# Minibinder mutants against a peptidase M15A C-terminal domain-containing protein

Target, from Alphaproteobacteria: MLTRNFTLEEFTRSDTAKSMGDPNAPEESHMRALHALACGMEQVRRVLGDRPISITSGYRNPAVNAKVGGVPNSAHALGYAADFSVKDMSPVEVAKALEASPLAFDQLIYEASRKINHISFDPRMRREVKTQKGGPGTPVVWGIAED

Starting 68-residue minibinder: MSKTLESLKEFMEDLVSSGESIKLSSKGFSELAKQIAEQYGKNNPKFKLTKEEMDELDKFLEELKKKQ

The predicted pose of the binder on its target:
């Protein structure tokens, strides 16, 4: 267990990695970032009333990251980011609640077409809030855009 | 302001106190917690801590470090 509610397995589980026969195992240098991510997700959980969180993507090693089209220094590749959904809350409701909170995060991206949120906890803590409506490779805009 | 301070304290406590469960040095997590507090205050003027709140946070971090 990394923290009370989050395991290393949840952050390393990947259908893409499985299809590649890749264990997607983090290096020791990534374990500090993954611990920060787990602690950040505990704070997300608390802001959202302890609702269950499903991690849909977390750490991506270089091979997995390249396969999904991620940039080389993606927060996922560093171990600081998770894509997630929250039980009984829409992605836009989640994004609005997190934006309104004093939560420390670096980037929050509402991904409308994928019906998830992306959050990162790299130490810059810029609280950038953005939307990607059309899916991977499409424009990303500032703020939470519902349409 | 006190909500911002409480949120940061919770995050820092999680970083420092739970680091032992993954068998990594908690000293490195104390430095990460300090970096987060500094960067959050610098980059988020809406949530900027007062000088008194920053002093309290520094004391809190020192106490967490001693528990290691």
């Amino acid at each position: 267990m990394l923290t009370r509610n989050f395991t290393l397995e949840e952050f390393t589980r990947s259908d893409t990695a499985k299809s590649m026969g890749d264990p997607n195992a983090p290096e020791e240098s990534h374990m500090r970032a993954l611990h920060a991510l787990a602690c950040g997700m505990e704070q997300v959980r608390r802001v959202l009333g302890d609702r269950p969180i499903s991690i849909t993507s977390g750490y991506r090693n270089p091979a997995v990251n390249a396969k999904v089209g991620g940039v080389p220094n993606s927060a996922h590749a560093l171990g600081y980011a998770a894509d997630f959904s929250v039980k009984d809350m829409s992605p836009v409701e989640v994004a609005k609640a997190l934006e309104a909170s004093p939560l420390a995060f670096d980037q929050l991206i509402y991904e409308a077409s994928r019906k998830i949120n992306h959050i990162s906890f790299d130490p810059r803590m810029r609280r950038e809030v953005k939307t990607q409506k059309g899916g991977p490779g499409t424009p990303v805009v500032w703020g939470i855009a519902e349409d | 302001m006190s909500k911002t301070l409480e949120s940061l304290k919770e995050f820092m406590e999680d970083l420092v106190s739970s680091g032992e469960s993954i068998k990594l040095s908690s000293k490195g997590f104390s430095e990460l917690a300090k970096q987060i507090a500094e960067q959050y205050g610098k980059n988020n003027p809406k949530f900027k801590l007062t000088k008194e709140e920053m002093d309290e946070l520094d004391k809190f971090l020192e106490e967490l470090k001693k528990k290691q």

The target site had a helical face, running from M31 to R46, beside loops at M1–T3, S101–A104 and F121–R127. The binder's first helix placed F11 against target C39, G40, Q43 and M125, and D14 against target Q43 and R46. Its second helix and the following loop lay along target P102 and P123–R127.

All structures were predicted, and every binding outcome was computed from them rather than measured. Each mutant was compared with the parent, the best design at that point.

## E10N/K23G

The predicted effect of E10N/K23G on binding was a large improvement, and this mutant became the parent. In helix 1, E10 had only grazed target Q43 and R46, whereas the shorter, neutral asparagine packed against R46. Loop position 23 made no lasting contact with either residue, but the nearby binder S25 backbone gained a hydrogen bond to target R32. Glycine's flexibility may have let the loop settle, although either mutation could account for the gain.

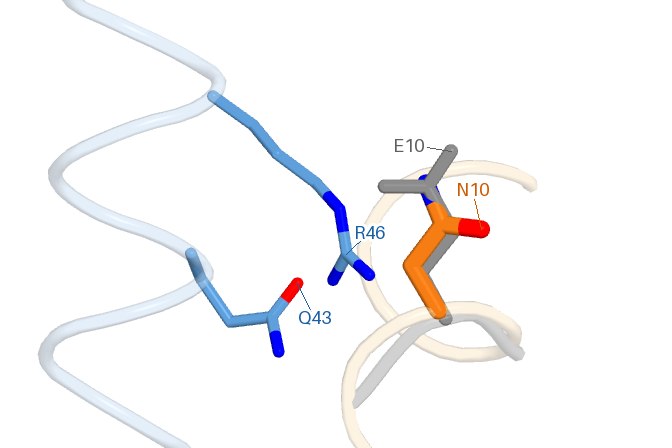
E10N beside target Q43 and R46, with the old side chain gray, the new one orange and target residues blue. Throughout, dashed lines are the polar contacts of just the one model drawn; only those that persist from model to model count as bonds in the text.

## L32Q/F47H

When L32Q/F47H was introduced, predicted binding declined sharply. L32 in helix 2 had packed on target P123, while the polar glutamine merely brushed target R32 and A36. Binder Q35 and I36 also lost P123. At loop position 47, histidine kept target P102 but gave up phenylalanine's contacts with S101 and R127. Either loss of packing could have mattered.

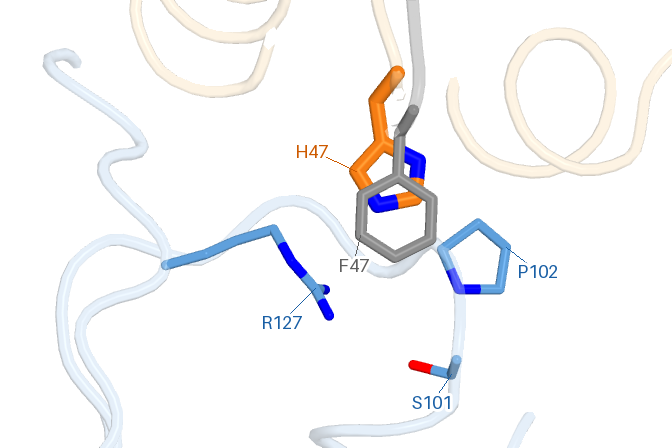
F47H with target S101, P102 and R127.

## S7L/L32Q

The S7L/L32Q mutant was dropped, as it was predicted to bind far worse. Leucine in helix 1 packed on target V47 and P102, where serine had hardly made contact. Q32, however, had no stable partner, and binder F11 lost target A104 and F121. L32Q had now appeared in two large losses, suggesting that position 32 needed its hydrophobic side chain.

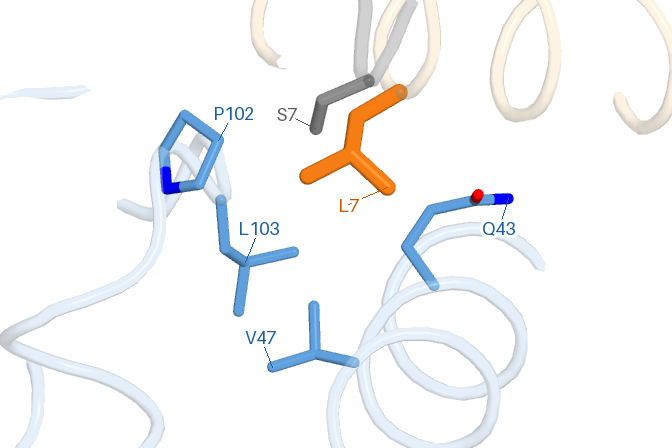
S7L with target Q43, V47, P102 and L103.

## T4V/Q39E/F47D

The modelled outcome of T4V/Q39E/F47D was a large loss. V4 in helix 1 kept threonine's contact with target P102. In helix 2, E39 retained target P123 but lost R124, despite their opposite charges. D47 gave up all the packing of the phenylalanine, plausibly because a short carboxylate is a poor cover for a proline ring.

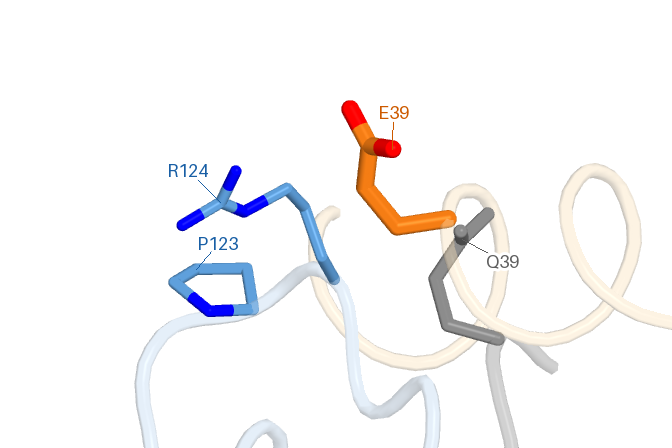
Q39E with target P123 and R124.

## D14Q/F47L

D14Q/F47L was probably a much worse binder, according to the prediction. D14 had packed on target C39, hydrogen-bonded to Q43 and formed a salt bridge with R46. Neutral glutamine cannot form that bridge, and it kept none of these contacts. L47 also lost hold of the target, so both ends of the interface were affected.

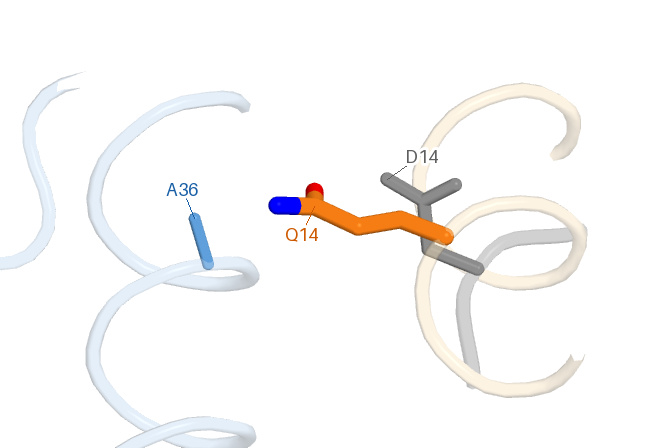
D14Q near target A36, with the old binder laid onto the new pose.

## Q39F/N44D

The computed effect of Q39F/N44D was a large reduction in binding, with no reliable pose. Binder Q39 had rested on target P123 and R124, while loop residue N44 hydrogen-bonded to the target M125 backbone and packed on R127. Aspartate lacks asparagine's hydrogen-bond donor, and phenylalanine adds rigid bulk, but neither explanation could be checked.

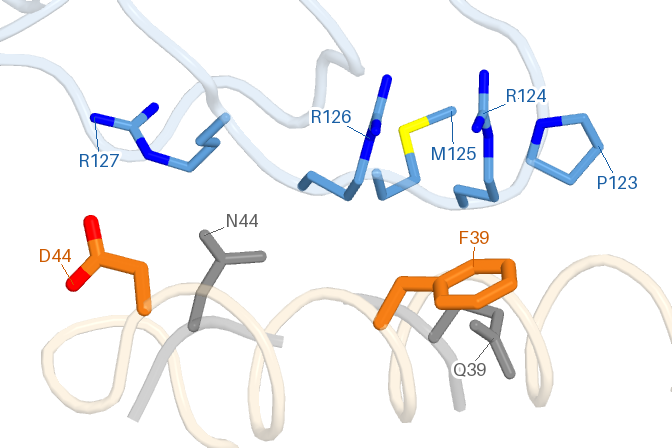
Q39F/N44D laid onto the earlier design's pose, with target P123 through R127.

## S7L/F29K/F47H

With S7L/F29K/F47H introduced, predicted binding improved, and all three mutations were carried forward. L7 again packed on target V47 and P102. In helix 2, K29 kept phenylalanine's contact with target H35 but lost R32. H47 touched both target P102 and R127, so its flat ring appeared able to stand in for phenylalanine. S7L and F47H had each fared badly alongside L32Q, which strengthened the suspicion against that mutation.

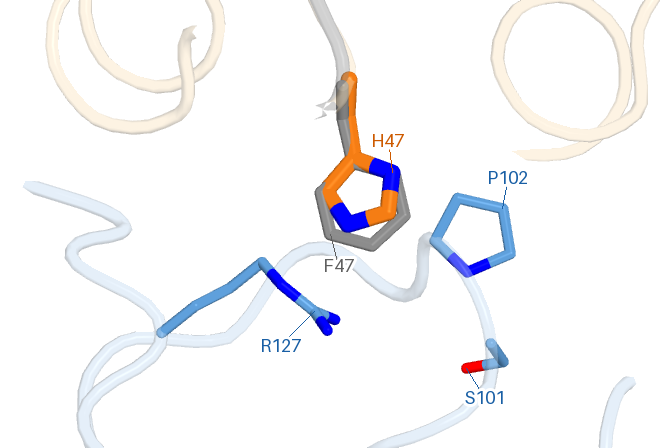
F47H with target S101, P102 and R127.

## L8Y/N44R

L8Y/N44R was set aside with much weaker predicted binding. Tyrosine in helix 1 packed on target A104, which leucine had only skimmed. Arginine at binder position 44 lost both the hydrogen bond to the target M125 backbone and the packing on R127. A long, positive side chain seemed ill suited to this arginine-rich target loop.

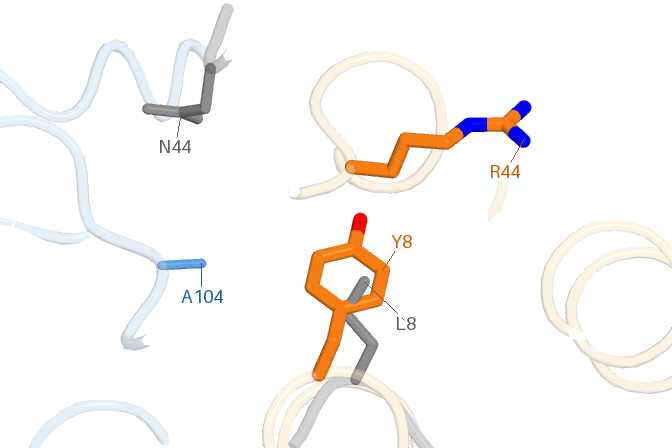
L8Y/N44R near target A104, with the old binder laid onto the new pose.

## L7Q/G28E

The predicted outcome of L7Q/G28E was an improvement, making this the new parent. Q7 kept target P102, exchanged V47 for L103 and added a hydrogen bond to the A104 backbone, which leucine's side chain cannot make. Position 28 had no persistent contact before or after, though glutamate may have steadied helix 2 relative to glycine. Binder G19 also gained a backbone hydrogen bond with target L2. The two mutations were not tested separately.

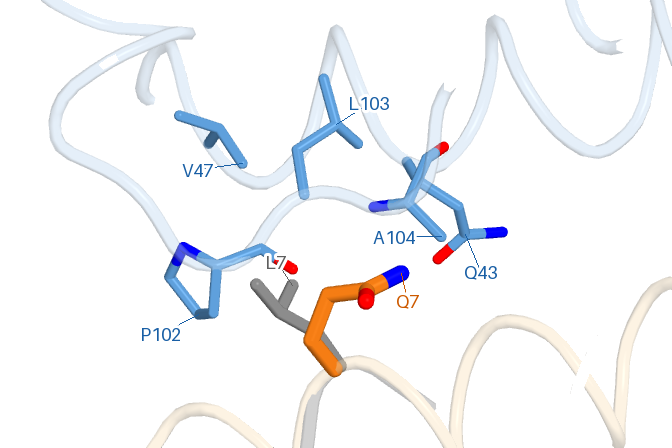
L7Q with target Q43, V47, P102, L103 and A104.

## I22L/I36L/Y40K

I22L/I36L/Y40K was modelled as a far worse binder and could not be placed with confidence. Loop residue I22 had nestled among target L2, M31, L34 and H35, and binder I36 had covered target P123 and M125. In helix 2, Y40 had hydrogen-bonded to the target P102 backbone while packing on A104, M125 and R127. The leucines changed mainly shape, whereas lysine removed a ring and added positive charge, making it the likeliest cause on chemical grounds.

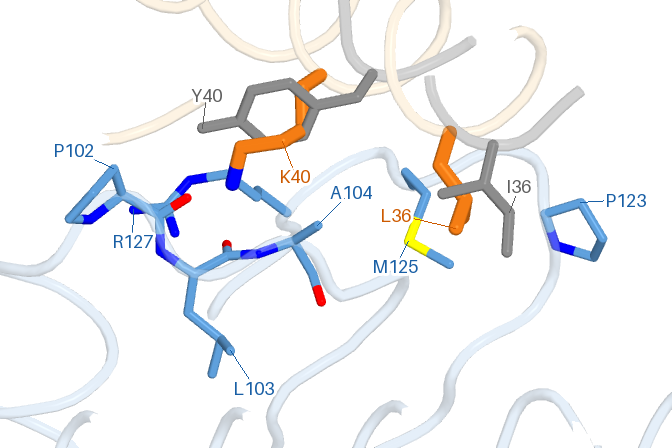
I36L/Y40K laid onto the earlier design's pose, with target P102–A104, P123, M125 and R127.

## N10A/N44R

The effect of N10A/N44R on predicted binding was a large reduction. The small alanine barely reached target R46, where asparagine had packed. Binder R44 touched target R127 this time, but it brought like charges together and again lacked the hydrogen bond to M125. Both mutants containing N44R therefore pointed toward keeping asparagine.

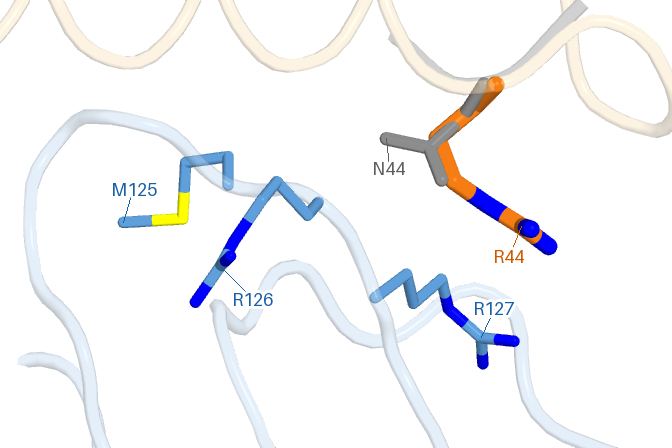
N44R with target M125, R126 and R127.

## G19D/S21D

When G19D/S21D was introduced, predicted binding held about steady, and the parent was retained. Binder G19 and S21 had hydrogen-bonded to the backbone of target L2 and M1, respectively. Neither aspartate kept a regular contact, which suggested that these loop bonds at the edge of the site contributed little.

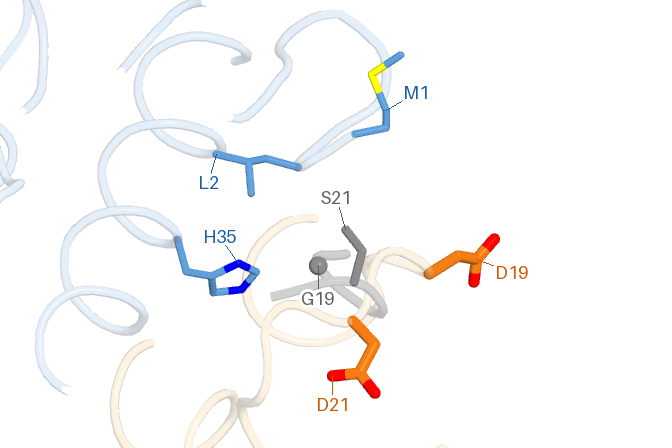
G19D/S21D with target M1, L2 and H35.

## F11Y/L32D/N44Y

F11Y/L32D/N44Y was discarded, being predicted to bind much less well. Y11 preserved phenylalanine's packing, added target F121 and hydrogen-bonded to the target A36 backbone. Binder D32 formed a salt bridge with target R32 but lost A36. Y44 packed on target R127 without the M125 hydrogen bond. The new polar contacts apparently did not offset the losses, though a hydroxyl at the tightly packed position 11 may have carried its own cost.

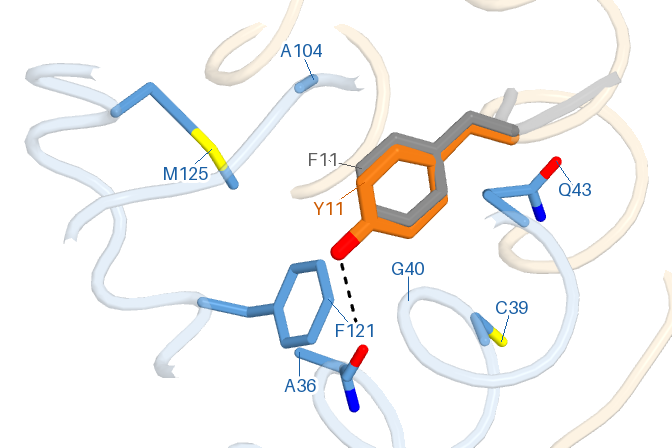
F11Y with target A36, C39, G40, Q43, A104, F121 and M125.

## S21T/L32I/Q35E

The computed outcome of S21T/L32I/Q35E was a large loss. T21 preserved the hydrogen bond to the target M1 backbone. Binder I32 barely met target R32 and lost A36, hinting that leucine's shape mattered as well as its hydrophobicity. In helix 2, Q35 had hydrogen-bonded to target R32 and packed on P123. Glutamate only grazed P123 and formed no salt bridge.

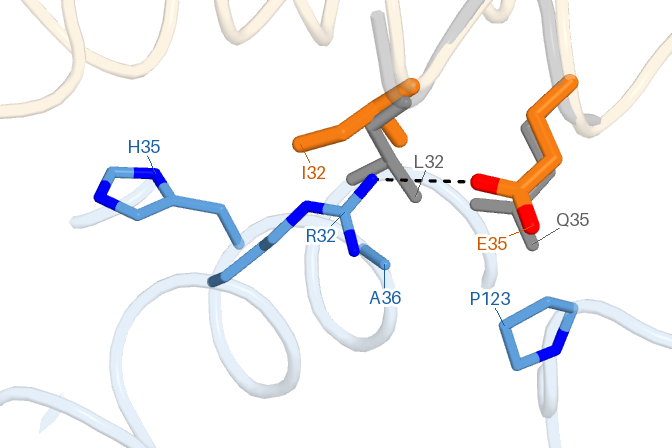
L32I/Q35E with target R32, H35, A36 and P123.

## I22E/Y40D

The prediction marked I22E/Y40D as probably a far weaker binder. E22 lost the whole cluster of target L2, M31, L34 and H35. Binder D40 kept only target A104, and binder F11 lost target A104 and M125. Both mutations put a carboxylate where a larger nonpolar surface had packed, a likely reason for the decline.

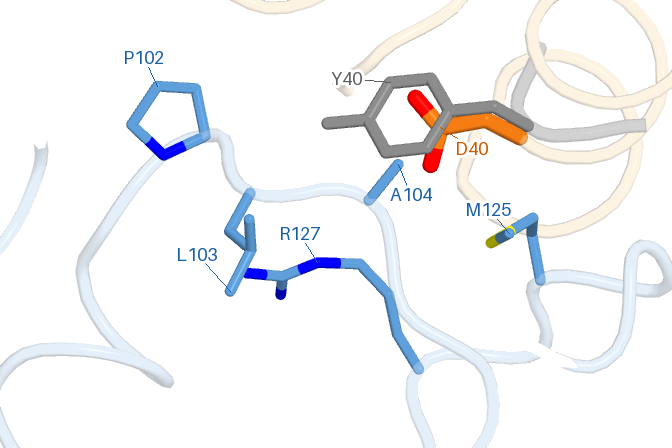
Y40D with target P102, L103, A104, M125 and R127.

## Q7M/Q35I/N44E

The modelled effect of Q7M/Q35I/N44E on binding was a steep reduction. M7 still packed on target P102 and L103 but lost the hydrogen bond to the A104 backbone. Binder I35 lost the bond to target R32 and scarcely reached P123. E44 touched target R127 but lost the M125 bond, so a complementary charge did not appear to replace asparagine. Every mutation had removed an amide that hydrogen-bonded to the target.

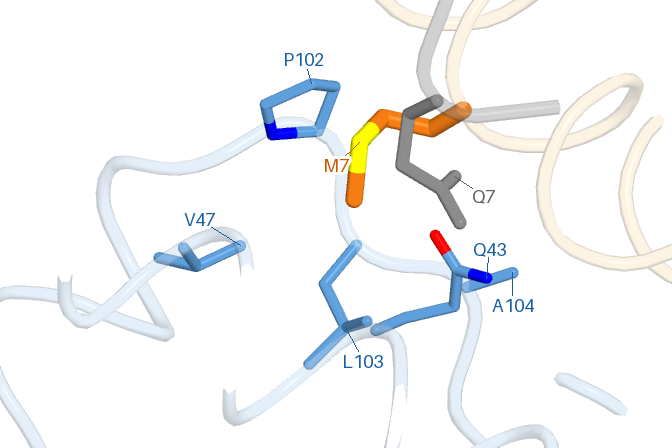
Q7M with target Q43, V47, P102, L103 and A104.

## D14R/K29Y

Once D14R/K29Y was introduced, predicted binding fell sharply and no trustworthy pose emerged. D14R reversed the charge facing target R46, presumably replacing a salt bridge with repulsion. K29Y restored a ring where lysine had packed on target H35. Since earlier parents had accommodated phenylalanine there, D14R was the more plausible cause.

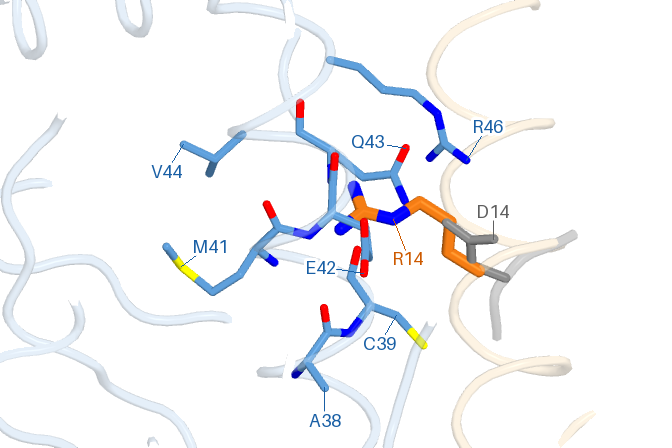
D14R laid onto the earlier design's pose, with target residues including C39, E42, Q43 and R46.

## F11E/Y40M

F11E/Y40M was dropped, with far worse predicted binding and an uncertain pose. Glutamate put a charge where F11 had packed on target C39, G40, Q43, A104 and M125. Methionine lacked both the ring of binder Y40 and the hydroxyl suited to bonding with the target P102 backbone. Together they probably dismantled the packing around target A104 and M125.

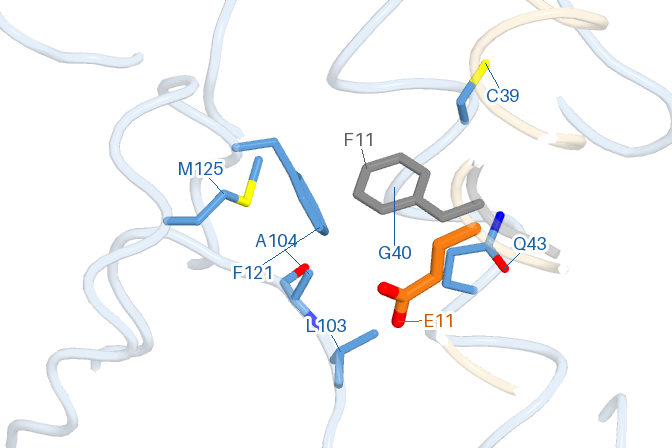
F11E laid onto the earlier design's pose, with target C39, G40, Q43, L103, A104, F121 and M125.

## Resulting design

The best design was the L7Q/G28E mutant, which differed from the start by S7Q/E10N/K23G/G28E/F29K/F47H. It was predicted to bind far better than the starting design, with a confidently modelled interface.

Final sequence: MSKTLEQLKNFMEDLVSSGESIGLSSKEKSELAKQIAEQYGKNNPKHKLTKEEMDELDKFLEELKKKQ

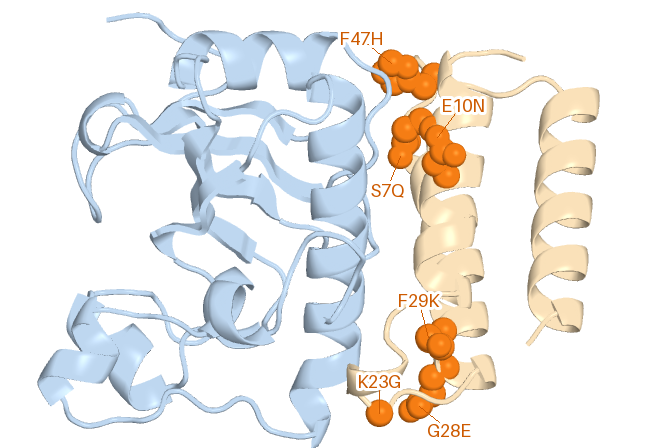
The final complex, with the target pale blue, the binder pale orange and side chains that differ from the start as orange spheres.

## What the target wants from a binder

Every mutant combined mutations, so preferences at single positions remained inferences. The predictions favored an aromatic core of binder F11 and Y40 over target A104 and M125. Around it, they favored hydrophobic I22 against target L2, M31 and L34, L32 against target R32 and A36, and I36 against target P123 and M125. At binder position 47, a flat ring, histidine or phenylalanine, suited target P102 and R127.

The favored polar contacts were binder D14 with target Q43 and R46, and a set of neutral amides. These were binder N44 on the target M125 backbone, Q7 on the A104 backbone, Q35 on R32, N10 on R46 and Q39 on P123 and R124. Binder positions 19 and 21 appeared tolerant.

The predictions argued against charged residues at binder positions 11, 22 and 40, against replacing L32 or N44, and against positive charge facing target R46 or R127. Acidic replacements near the target's arginines were no shortcut where they gave up existing packing or hydrogen bonds.